Mutating an antibody Fv against a tail protein

The target is a tail protein, or possibly one domain of it, with this sequence: MPITSTAEARNIMNNMAYEGIVAGAIQFVGDEKLTVPEGNIDWCRVQITHVVGNQETLANFNGVRRYNRTGTIIVQCFAPLSDRGFSRAEALAEQAVKVYEGKAGAGGIWFRNVRSVEVGAADGWHQFNAIAEFDYSIKR

Its binding site spans helices and neighboring loops. The binder is an antibody Fv that starts as: VH: EVQLLESGGGLVQPGGSLRLSCAASGFTISDYVMSWVRQAPGKGLEWVSAIGRRLGTTYYADSVKGRFTISRDNSKNTLYLQMNSLRAEDTAVYYCAKVESSQMKGFFWGQGTLVTVSS VL: DIQMTQSPSSLSASVGDRVTITCRASQSIAILLNWYQQKPGKAPKLLIYAADSLESGVPSRFSGSGSGTDFTLTISSLQPEDFATYYCQQLFDQRFTFGQGTKVEIK

Predicted starting complex, target first:
């Protein structure tokens, strides 16, 4: 099933995270009222950023053109500062890496350079990020 | 307070069908991953199936895939397991479980319902 | 599926003994492993979550360790109420597979 918009692609990638990250609560950038959870919980924030600009594939069939889209998905993974919050934040990021590593989403989204990065501790949280670069085509 | 109440178990012949229900209260079922786990008499725990939050993506153990269907009715706050083409090895206590989404503290378990598959 | 292999299948021990049970995953599950205790006719009871975190109300003689693929549950001094069957469970994905269980019996 072809992707027809960046909003559709964002929904697919968000849904992959929502279904695949089970070790913590999940927020999505682009939803209303992003908040920092209170209490002793582990959580993630999913951020999808498309690269500005269009790439157009010269080859087409039956007058349909392909527009390539690329970008980055970042899953910020947080756990409270505690004896084992570092390991729990890392585990969330490893789970998020599994979501995108080697998988194609619905509509042919491709993920590459999927990795986990330690960010450090700030504002009451240990943080790791899972990062993936994605690309897909829009048919119009 | 959170409660899970399984029903629908009973005696059924091989090749038969049975539908298990799990009525949930104290939480909204579509906000959590829900699961079925079974335990044959004198045997270990076996994960059977799960259904994802909100979107309801389904997952099945290989031993039941193609024969069992997990579903839910959000208006009744109830989880279901439709079991078709039942076999003797499907005889077990079936537990409904709510999966905690934070810190993965494990399952909140129902009381279980017995399914016996025998000729 | 992520396979969980538990060892031993059963063991006999006396009150006061140190008991060690192992669980191996077929692929890395990070620290996303739980340990349960189950007594006959009851639903499983959570003991340890996230590999080494003790659930509230669980005695400190229970401890867990490990990450990646190899995990251990230890009971430092076995008590009469600890004779039960113990299971590990992975929670790394939504296919929440269990180990086959370890029955701890009175010698």
């Amino acid at each position: 099933m072809p992707i027809t918009s960046t909003a559709e692609a964002r929904n697919i990638m968000n849904n992959m995270a929502y279904e695949g990250i089970v070790a913590g609560a999940i927020q999505f950038v682009g939803d209303e009222k992003l908040t920092v959870p209170e209490g002793n919980i582990d959580w993630c924030r999913v951020q999808i950023t498309h690269v500005v600009g269009n790439q157009e594939t010269l080859a087409n069939f039956n007058g349909v053109r392909r527009y390539n889209r690329t970008g980055t998905i970042i899953v910020q993974c947080f756990a409270p500062l505690s004896d084992r919050g570092f390991s729990r934040a890392e585990a969330l990021a490893e789970q998020a890496v599994k979501v995108y590593e080697g998988k194609a989403g619905a509509g042919g989204i491709w993920f590459r350079n999927v990795r986990s990065v330690e960010v450090g501790a700030a504002d009451g949280w240990h943080q790791f990020n899972a990062i993936a670069e994605f690309d897909y085509s829009i048919k119009r | 307070e959170v409660q899970l109440l399984e029903s629908g178990g009973g005696l059924v012949q091989p090749g038969g069908s049975l539908r298990l229900s799990c009525a949930a209260s104290g939480f909204t079922i579509s906000d959590y991953v829900m699961s079925w786990v079974r335990q044959a008499p004198g045997k270990g725990l076996e994960w059977v199936s799960a259904i994802g939050r909100r979107l309801g993506t389904t997952y099945y153990a290989d031993s039941v895939k193609g024969r069992f269907t997990i579903s839910r009715d959000n208006s009744k706050n109830t989880l279901y397991l439709q079991m078709n083409s039942l076999r003797a090895e499907d005889t077990a206590v079936y537990y409904c479980a709510k999966v905690e989404s934070s810190q993965m503290k494990g399952f909140f378990w129902g009381q279980g319902t017995l399914v016996t598959v025998s000729s | 599926d992520i396979q969980m292999t538990q060892s031993p299948s059963s063991l006999s021990a006396s009150v006061g003994d140190r008991v060690t049970i192992t669980c191996r995953a077929s692929q890395s599950i990070a620290i996303l492993l739980n340990w349960y205790q189950q007594k006959p006719g009851k639903a499983p009871k959570l003991l340890i979550y996230a590999a080494d975190s003790l659930e509230s109300g669980v005695p400190s003689r229970f401890s867990g360790s490990g990450s990646g693929t190899d995990f251990t549950l230890t009971i430092s001094s076995l008590q009469p109420e600890d004779f039960a069957t113990y299971y590990c469970q992975q929670l790394f994905d939504q296919r929440f597979t269990f180990g086959q269980g370890t029955k701890v019996e009175i010698k």

One side of the site runs from Asn15, Tyr18 and Glu19 into a loop bearing Val22. The other runs from Arg84 along a helix to Lys98. Binder residues are always marked heavy or light, and unmarked residues are the target's. Numbering is sequential along each chain. Every structure and every verdict on binding here comes from computation rather than experiment. Each candidate is made from, and compared with, the best design so far, called the parent.

Candidate 1 has alanine in place of heavy Arg53, which lies against Tyr18 and hydrogen-bonds to the backbones of Tyr18 and Ile21. It comes out far behind in the prediction. No reliable pose emerges, probably because alanine can neither reach that backbone nor donate the arginine's bonds.

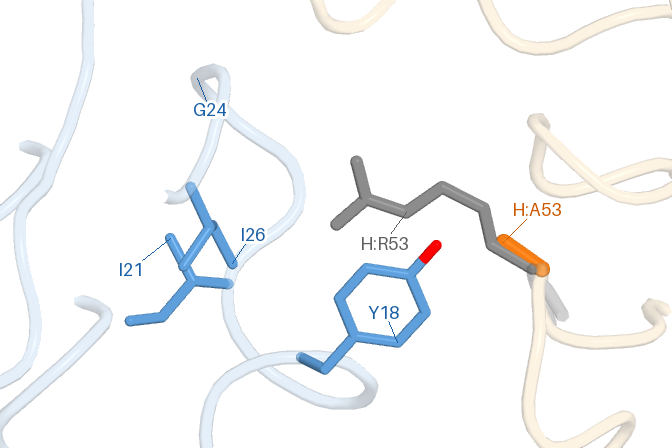
Alanine in place of heavy Arg53, overlaid on the parent's pose near Tyr18 and Ile21, with the old side chain gray, the new orange and target residues blue. In every panel, a dashed line is a polar contact in that particular model; a bond that most other predictions lack is treated as absent in the text.

Candidate 2 puts leucine in place of heavy Arg53 and valine in place of both heavy Arg54 and heavy Met104. The arginines touch Tyr18, and the methionine touches Ala23. It scores far below the parent and cannot be placed with confidence. Losing heavy Arg53's hydrogen bonds may be explanation enough.

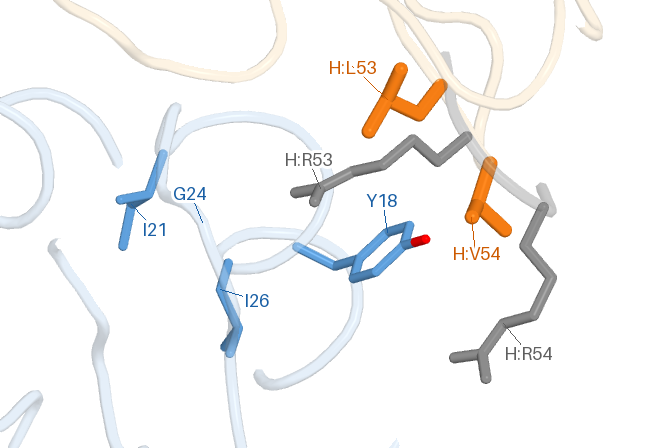
Leucine and valine in place of heavy Arg53 and heavy Arg54, near Tyr18 and Ile21.

Candidate 3 has tyrosine in place of light Ala30, which rests on Ala91. This is predicted to stabilize the complex, and it becomes the parent. The ring covers Glu90, Ala91 and Glu94 and hydrogen-bonds to Glu94, apparently using helix surface that alanine leaves bare.

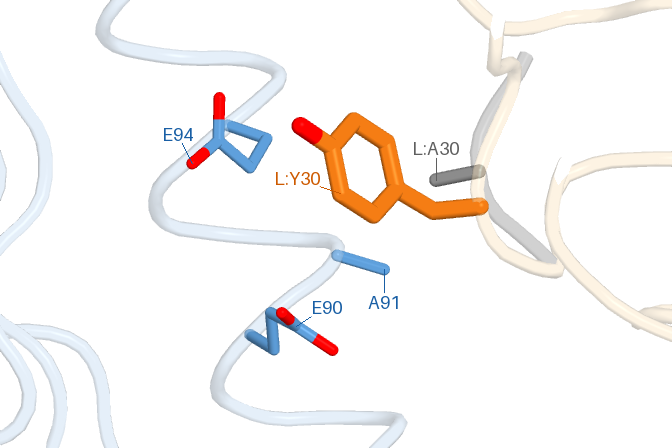
Tyrosine in place of light Ala30, beside Glu90, Ala91 and Glu94.

Candidate 4 has asparagine in place of heavy Thr57, a hydrogen-bond partner of Glu19, and glutamine in place of light Asp52, which forms a salt bridge with Arg84. It scores below the parent. The asparagine only grazes Glu19, and the neutral glutamine touches Arg84 without pairing its charge. Either loss could be responsible.

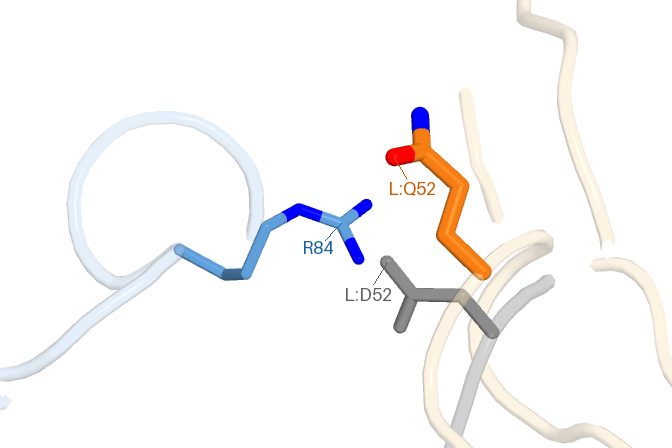
Glutamine in place of light Asp52, beside Arg84.

Candidate 5 has glycine in place of heavy Leu55, glutamine in place of heavy Ser101 and asparagine in place of light Gln94. The old leucine contacts Asn15, Met16 and Glu19, the serine skims Val22 through Gly24, and light Gln94 bonds to Glu19's backbone. The trio comes out ahead in the prediction and is kept. The glycine gives up most contact, but heavy Gln101 settles against Val22 and Gly24, bonding backbone to backbone with the latter. Light Asn94 bonds to Gly20's backbone, while heavy Val33 and heavy Val99 close in on Val22. Better enclosure of this loop may explain the shared gain.

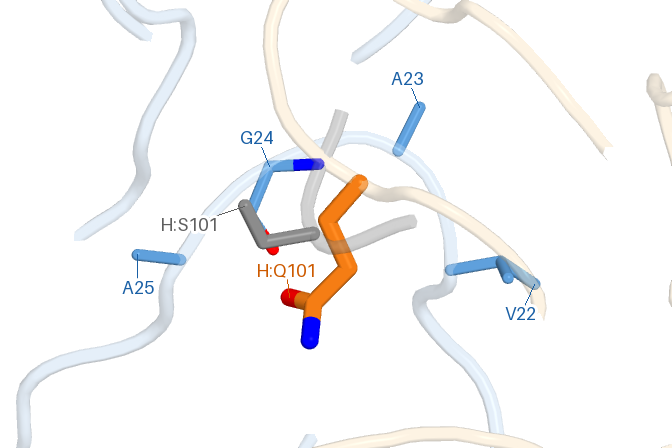
Glutamine in place of heavy Ser101 near Val22 and Gly24, with the old binder overlaid on the new pose.

Candidate 6 puts arginine in place of light Asp93, which brushes Lys98, and asparagine in place of light Phe96, which has no consistent target contact. The pair is predicted to destabilize the complex greatly, and the pose becomes uncertain. Repulsion from Lys98 and loss of the ring's bulk are both plausible causes.

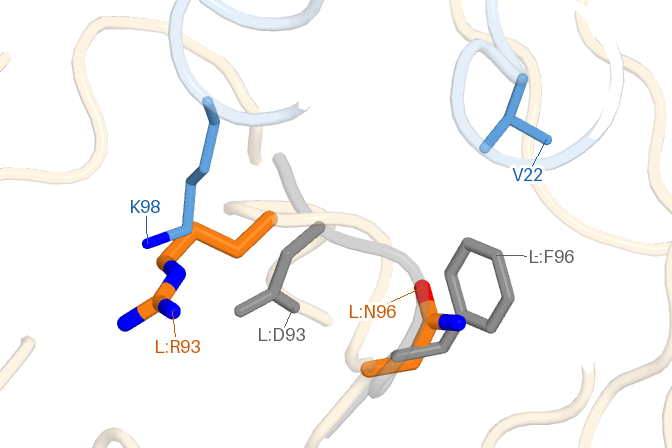
Arginine and asparagine in place of light Asp93 and light Phe96, overlaid on the parent's pose near Val22 and Lys98.

Candidate 7 has only serine in place of that same light Phe96. It scores far below the parent. Serine makes no lasting contact either, and heavy Val33 and heavy Val99 lose their hold on Val22. The phenylalanine probably supports the binder surface that receives Val22.

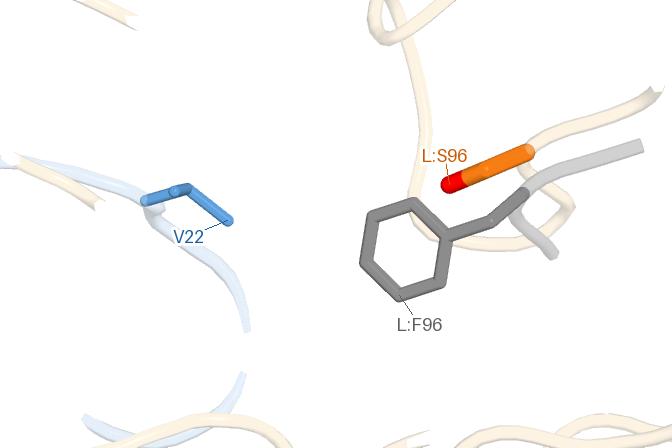
Serine in place of light Phe96, with Val22.

Candidate 8 has aspartate in place of heavy Val33, which contacts Val22, and tyrosine in place of light Phe96. In the prediction it falls far behind. Both new residues merely skim Val22, and heavy Val99 loses contact with it, suggesting that polar groups are poorly suited around this hydrophobic side chain.

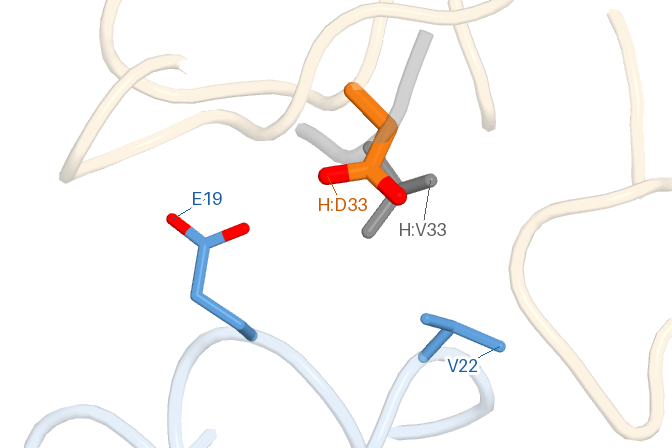
Aspartate in place of heavy Val33, near Glu19 and Val22.

Candidate 9 has serine in place of heavy Gly56, arginine in place of heavy Thr57 and methionine in place of light Ile31. The heavy residues bond to Glu19 through their backbones, and the isoleucine lies on Ser87 and Arg88. A large destabilization is predicted. Yet the serine adds hydrogen bonds to Asn15 and Glu19, the arginine keeps the threonine's contacts, and the methionine also reaches Ala91. The contacts do not explain this result.

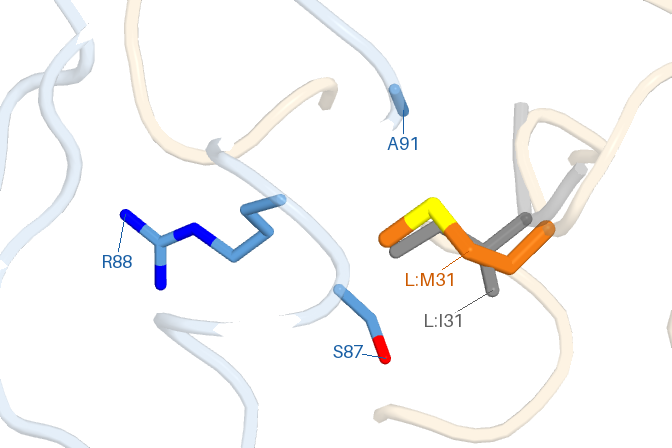
Methionine in place of light Ile31, beside Ser87, Arg88 and Ala91.

Candidate 10 has leucine in place of heavy Gly55, which grazes Glu19, and in place of light Phe92, which lies across Glu94 and Lys98 and bonds through its backbone to Gln95. It comes out behind in the prediction. Heavy Leu55 regains its former contacts, but both neighboring arginines lose backbone bonds to Glu19, and light Leu92 lacks the bond to Gln95. The added packing may not repay those losses.

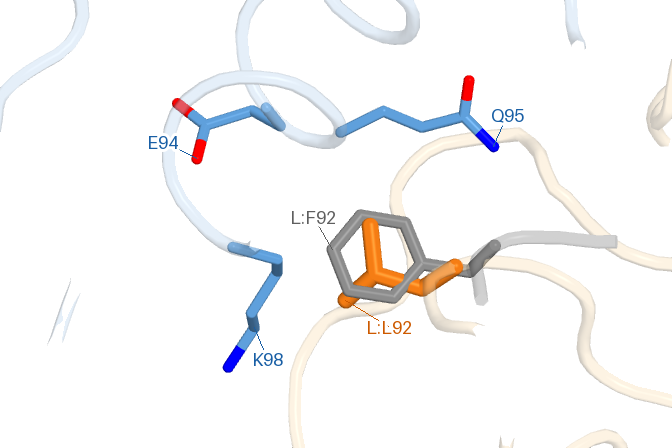
Leucine in place of light Phe92, beside Glu94, Gln95 and Lys98.

Candidate 11 puts lysine in place of heavy Arg54, which engages Asn15, Tyr18 and Glu19. It also has serine in place of heavy Thr57, on Glu19, and of light Ile31, on Ser87 and Arg88. It scores far below the parent. Lysine preserves the arginine's contacts while both serines hardly reach the target, so the smaller side chains are the likelier cause.

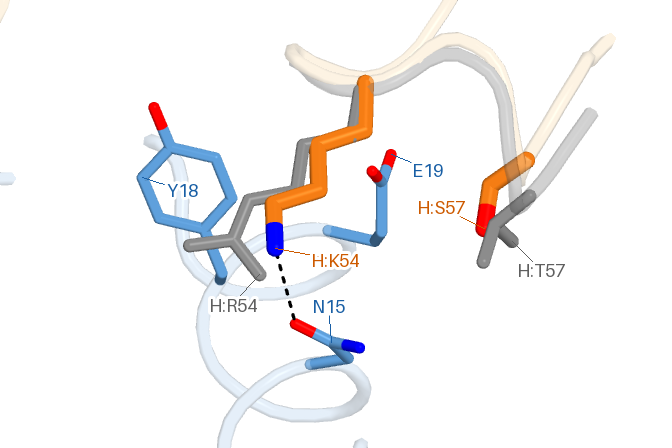
Lysine and serine in place of heavy Arg54 and heavy Thr57, near Asn15, Tyr18 and Glu19.

Candidate 12 has serine in place of heavy Gly56, whose backbone bonds to Glu19, and arginine in place of heavy Gln103, which touches Asn40 and Arg88. It scores above the parent and replaces it. The serine adds hydrogen bonds to Asn15 and Glu19, while the arginine finds no stable partner in this model. The hydroxyl is a plausible contributor, but it is not tested alone and makes the same bonds in candidate 9.

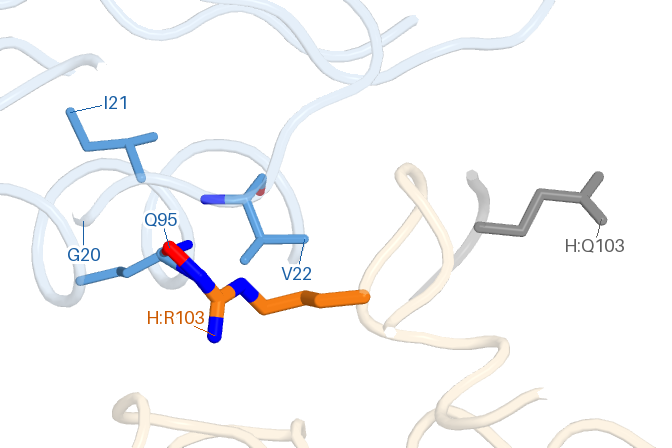
Arginine in place of heavy Gln103, with Val22 and Gln95 drawn and the old binder overlaid on the new pose.

Candidate 13 has methionine in place of heavy Arg54, glutamate in place of light Asp52 and lysine in place of light Phe92. The old residues respectively bond to Asn15, pair with Arg84, and cover Glu94 and Lys98. The set is predicted to destabilize the complex sharply. Glutamate keeps the salt bridge, but methionine loses the Asn15 bond and lysine only brushes Gln95. Those two losses probably matter most.

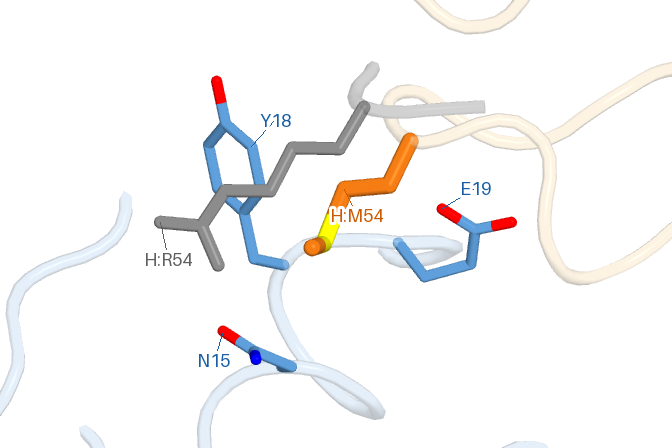
Methionine in place of heavy Arg54, near Asn15, Tyr18 and Glu19.

Candidate 14 has valine in place of heavy Gly52, which scarcely meets Glu19. The prediction puts it far behind, with no dependable pose. A branched side chain may crowd the loop that holds Glu19 or distort its backbone.

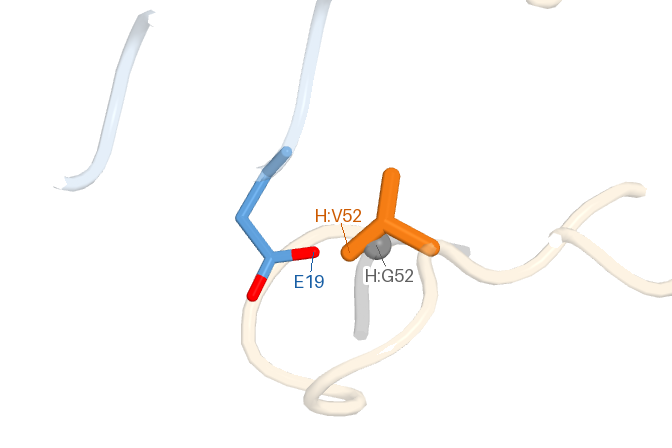
Valine in place of heavy Gly52, beside Glu19.

Candidate 15 has arginine in place of heavy Gly52, leucine in place of heavy Ser56 and glycine in place of heavy Arg103. Of the old residues, only the serine is firmly engaged, with Asn15 and Glu19. It scores far below the parent. The new arginine presses against Glu19, but the leucine disengages, and heavy Gly55 and heavy Thr57 lose their backbone bonds to Glu19. Added bulk again seems to upset this loop.

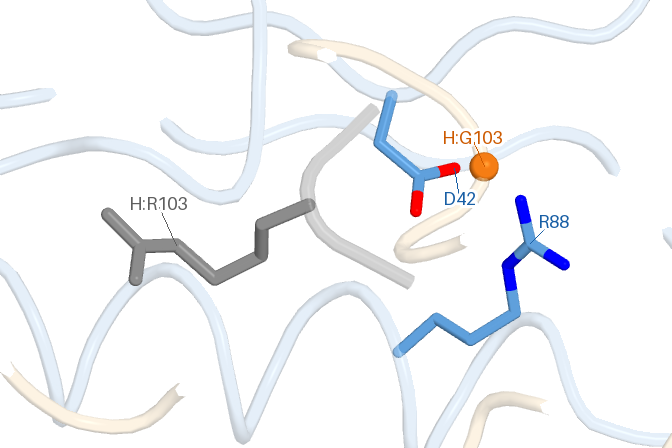
Glycine in place of heavy Arg103 near Asp42 and Arg88, with the old binder overlaid on the new pose.

Candidate 16 has proline in place of heavy Ser56, the partner of Asn15 and Glu19. Severe destabilization is predicted, and the binder finds no convincing position. Proline lacks both the hydroxyl and the backbone NH, so it likely breaks both kinds of hydrogen bond.

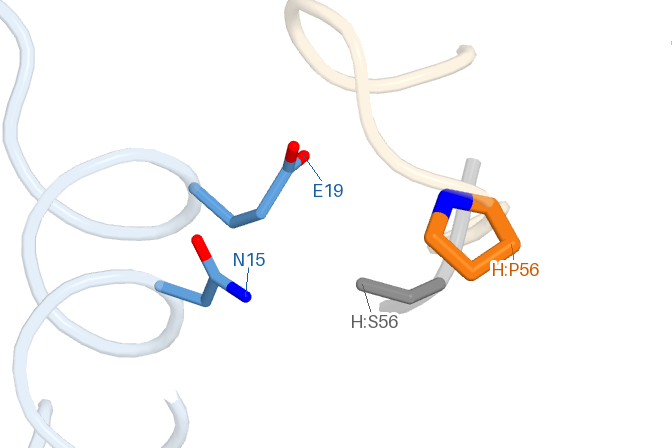
Proline in place of heavy Ser56, near Asn15 and Glu19.

Candidate 17 has glutamine in place of light Tyr49, a framework residue without persistent target contact. It comes out ahead in the prediction and is kept. The glutamine only grazes Arg84, but heavy Ser102 gains a backbone bond with Asp42, and heavy Lys105 meets Val22 and bonds to Gln95, while heavy Val33 leaves Val22. The effect looks indirect, perhaps a resettling of the third heavy loop.

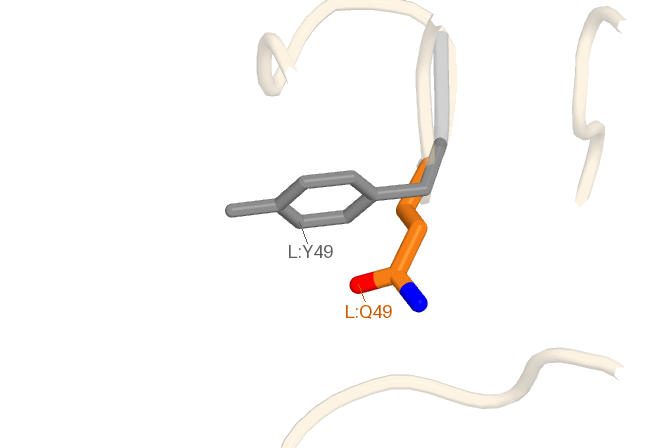
Glutamine in place of light Tyr49, with no target residue close enough to draw.

Candidate 17 is the best design overall, scoring far above the start with a confidently predicted interface. It carries the mutations of candidates 3, 5, 12 and 17, and reads: VH: EVQLLESGGGLVQPGGSLRLSCAASGFTISDYVMSWVRQAPGKGLEWVSAIGRRGSTTYYADSVKGRFTISRDNSKNTLYLQMNSLRAEDTAVYYCAKVEQSRMKGFFWGQGTLVTVSS VL: DIQMTQSPSSLSASVGDRVTITCRASQSIYILLNWYQQKPGKAPKLLIQAADSLESGVPSRFSGSGSGTDFTLTISSLQPEDFATYYCQQLFDNRFTFGQGTKVEIK

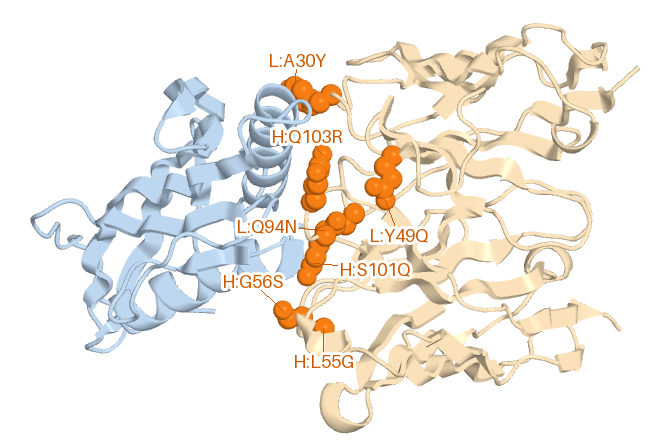
The final complex, with the target pale blue, the binder pale orange and side chains that differ from the start as orange spheres.

Against this target, the predictions favor a compact loop of hydrogen-bond donors around Glu19, built from heavy Gly52, heavy Gly55, heavy Ser56 and heavy Thr57. Heavy Arg53 supplies a long reach to the backbones of Tyr18 and Ile21, and heavy Arg54 a donor for Asn15. Val22 is best enclosed by heavy Val99, heavy Gln101 and heavy Lys105, apparently with support from light Phe96 and with glutamine preferred at light position 49.

Along the other helix, they favor aromatic or hydrophobic side chains at light Tyr30, light Ile31 and light Phe92, with the acidic light Asp52 facing Arg84. Heavy Arg103 also pairs with Asp83 in the final model. They disfavor removing heavy Arg53, putting bulk at heavy Gly52 or proline at heavy Ser56, and making the surroundings of Val22 more polar at heavy Val33 and light Phe96.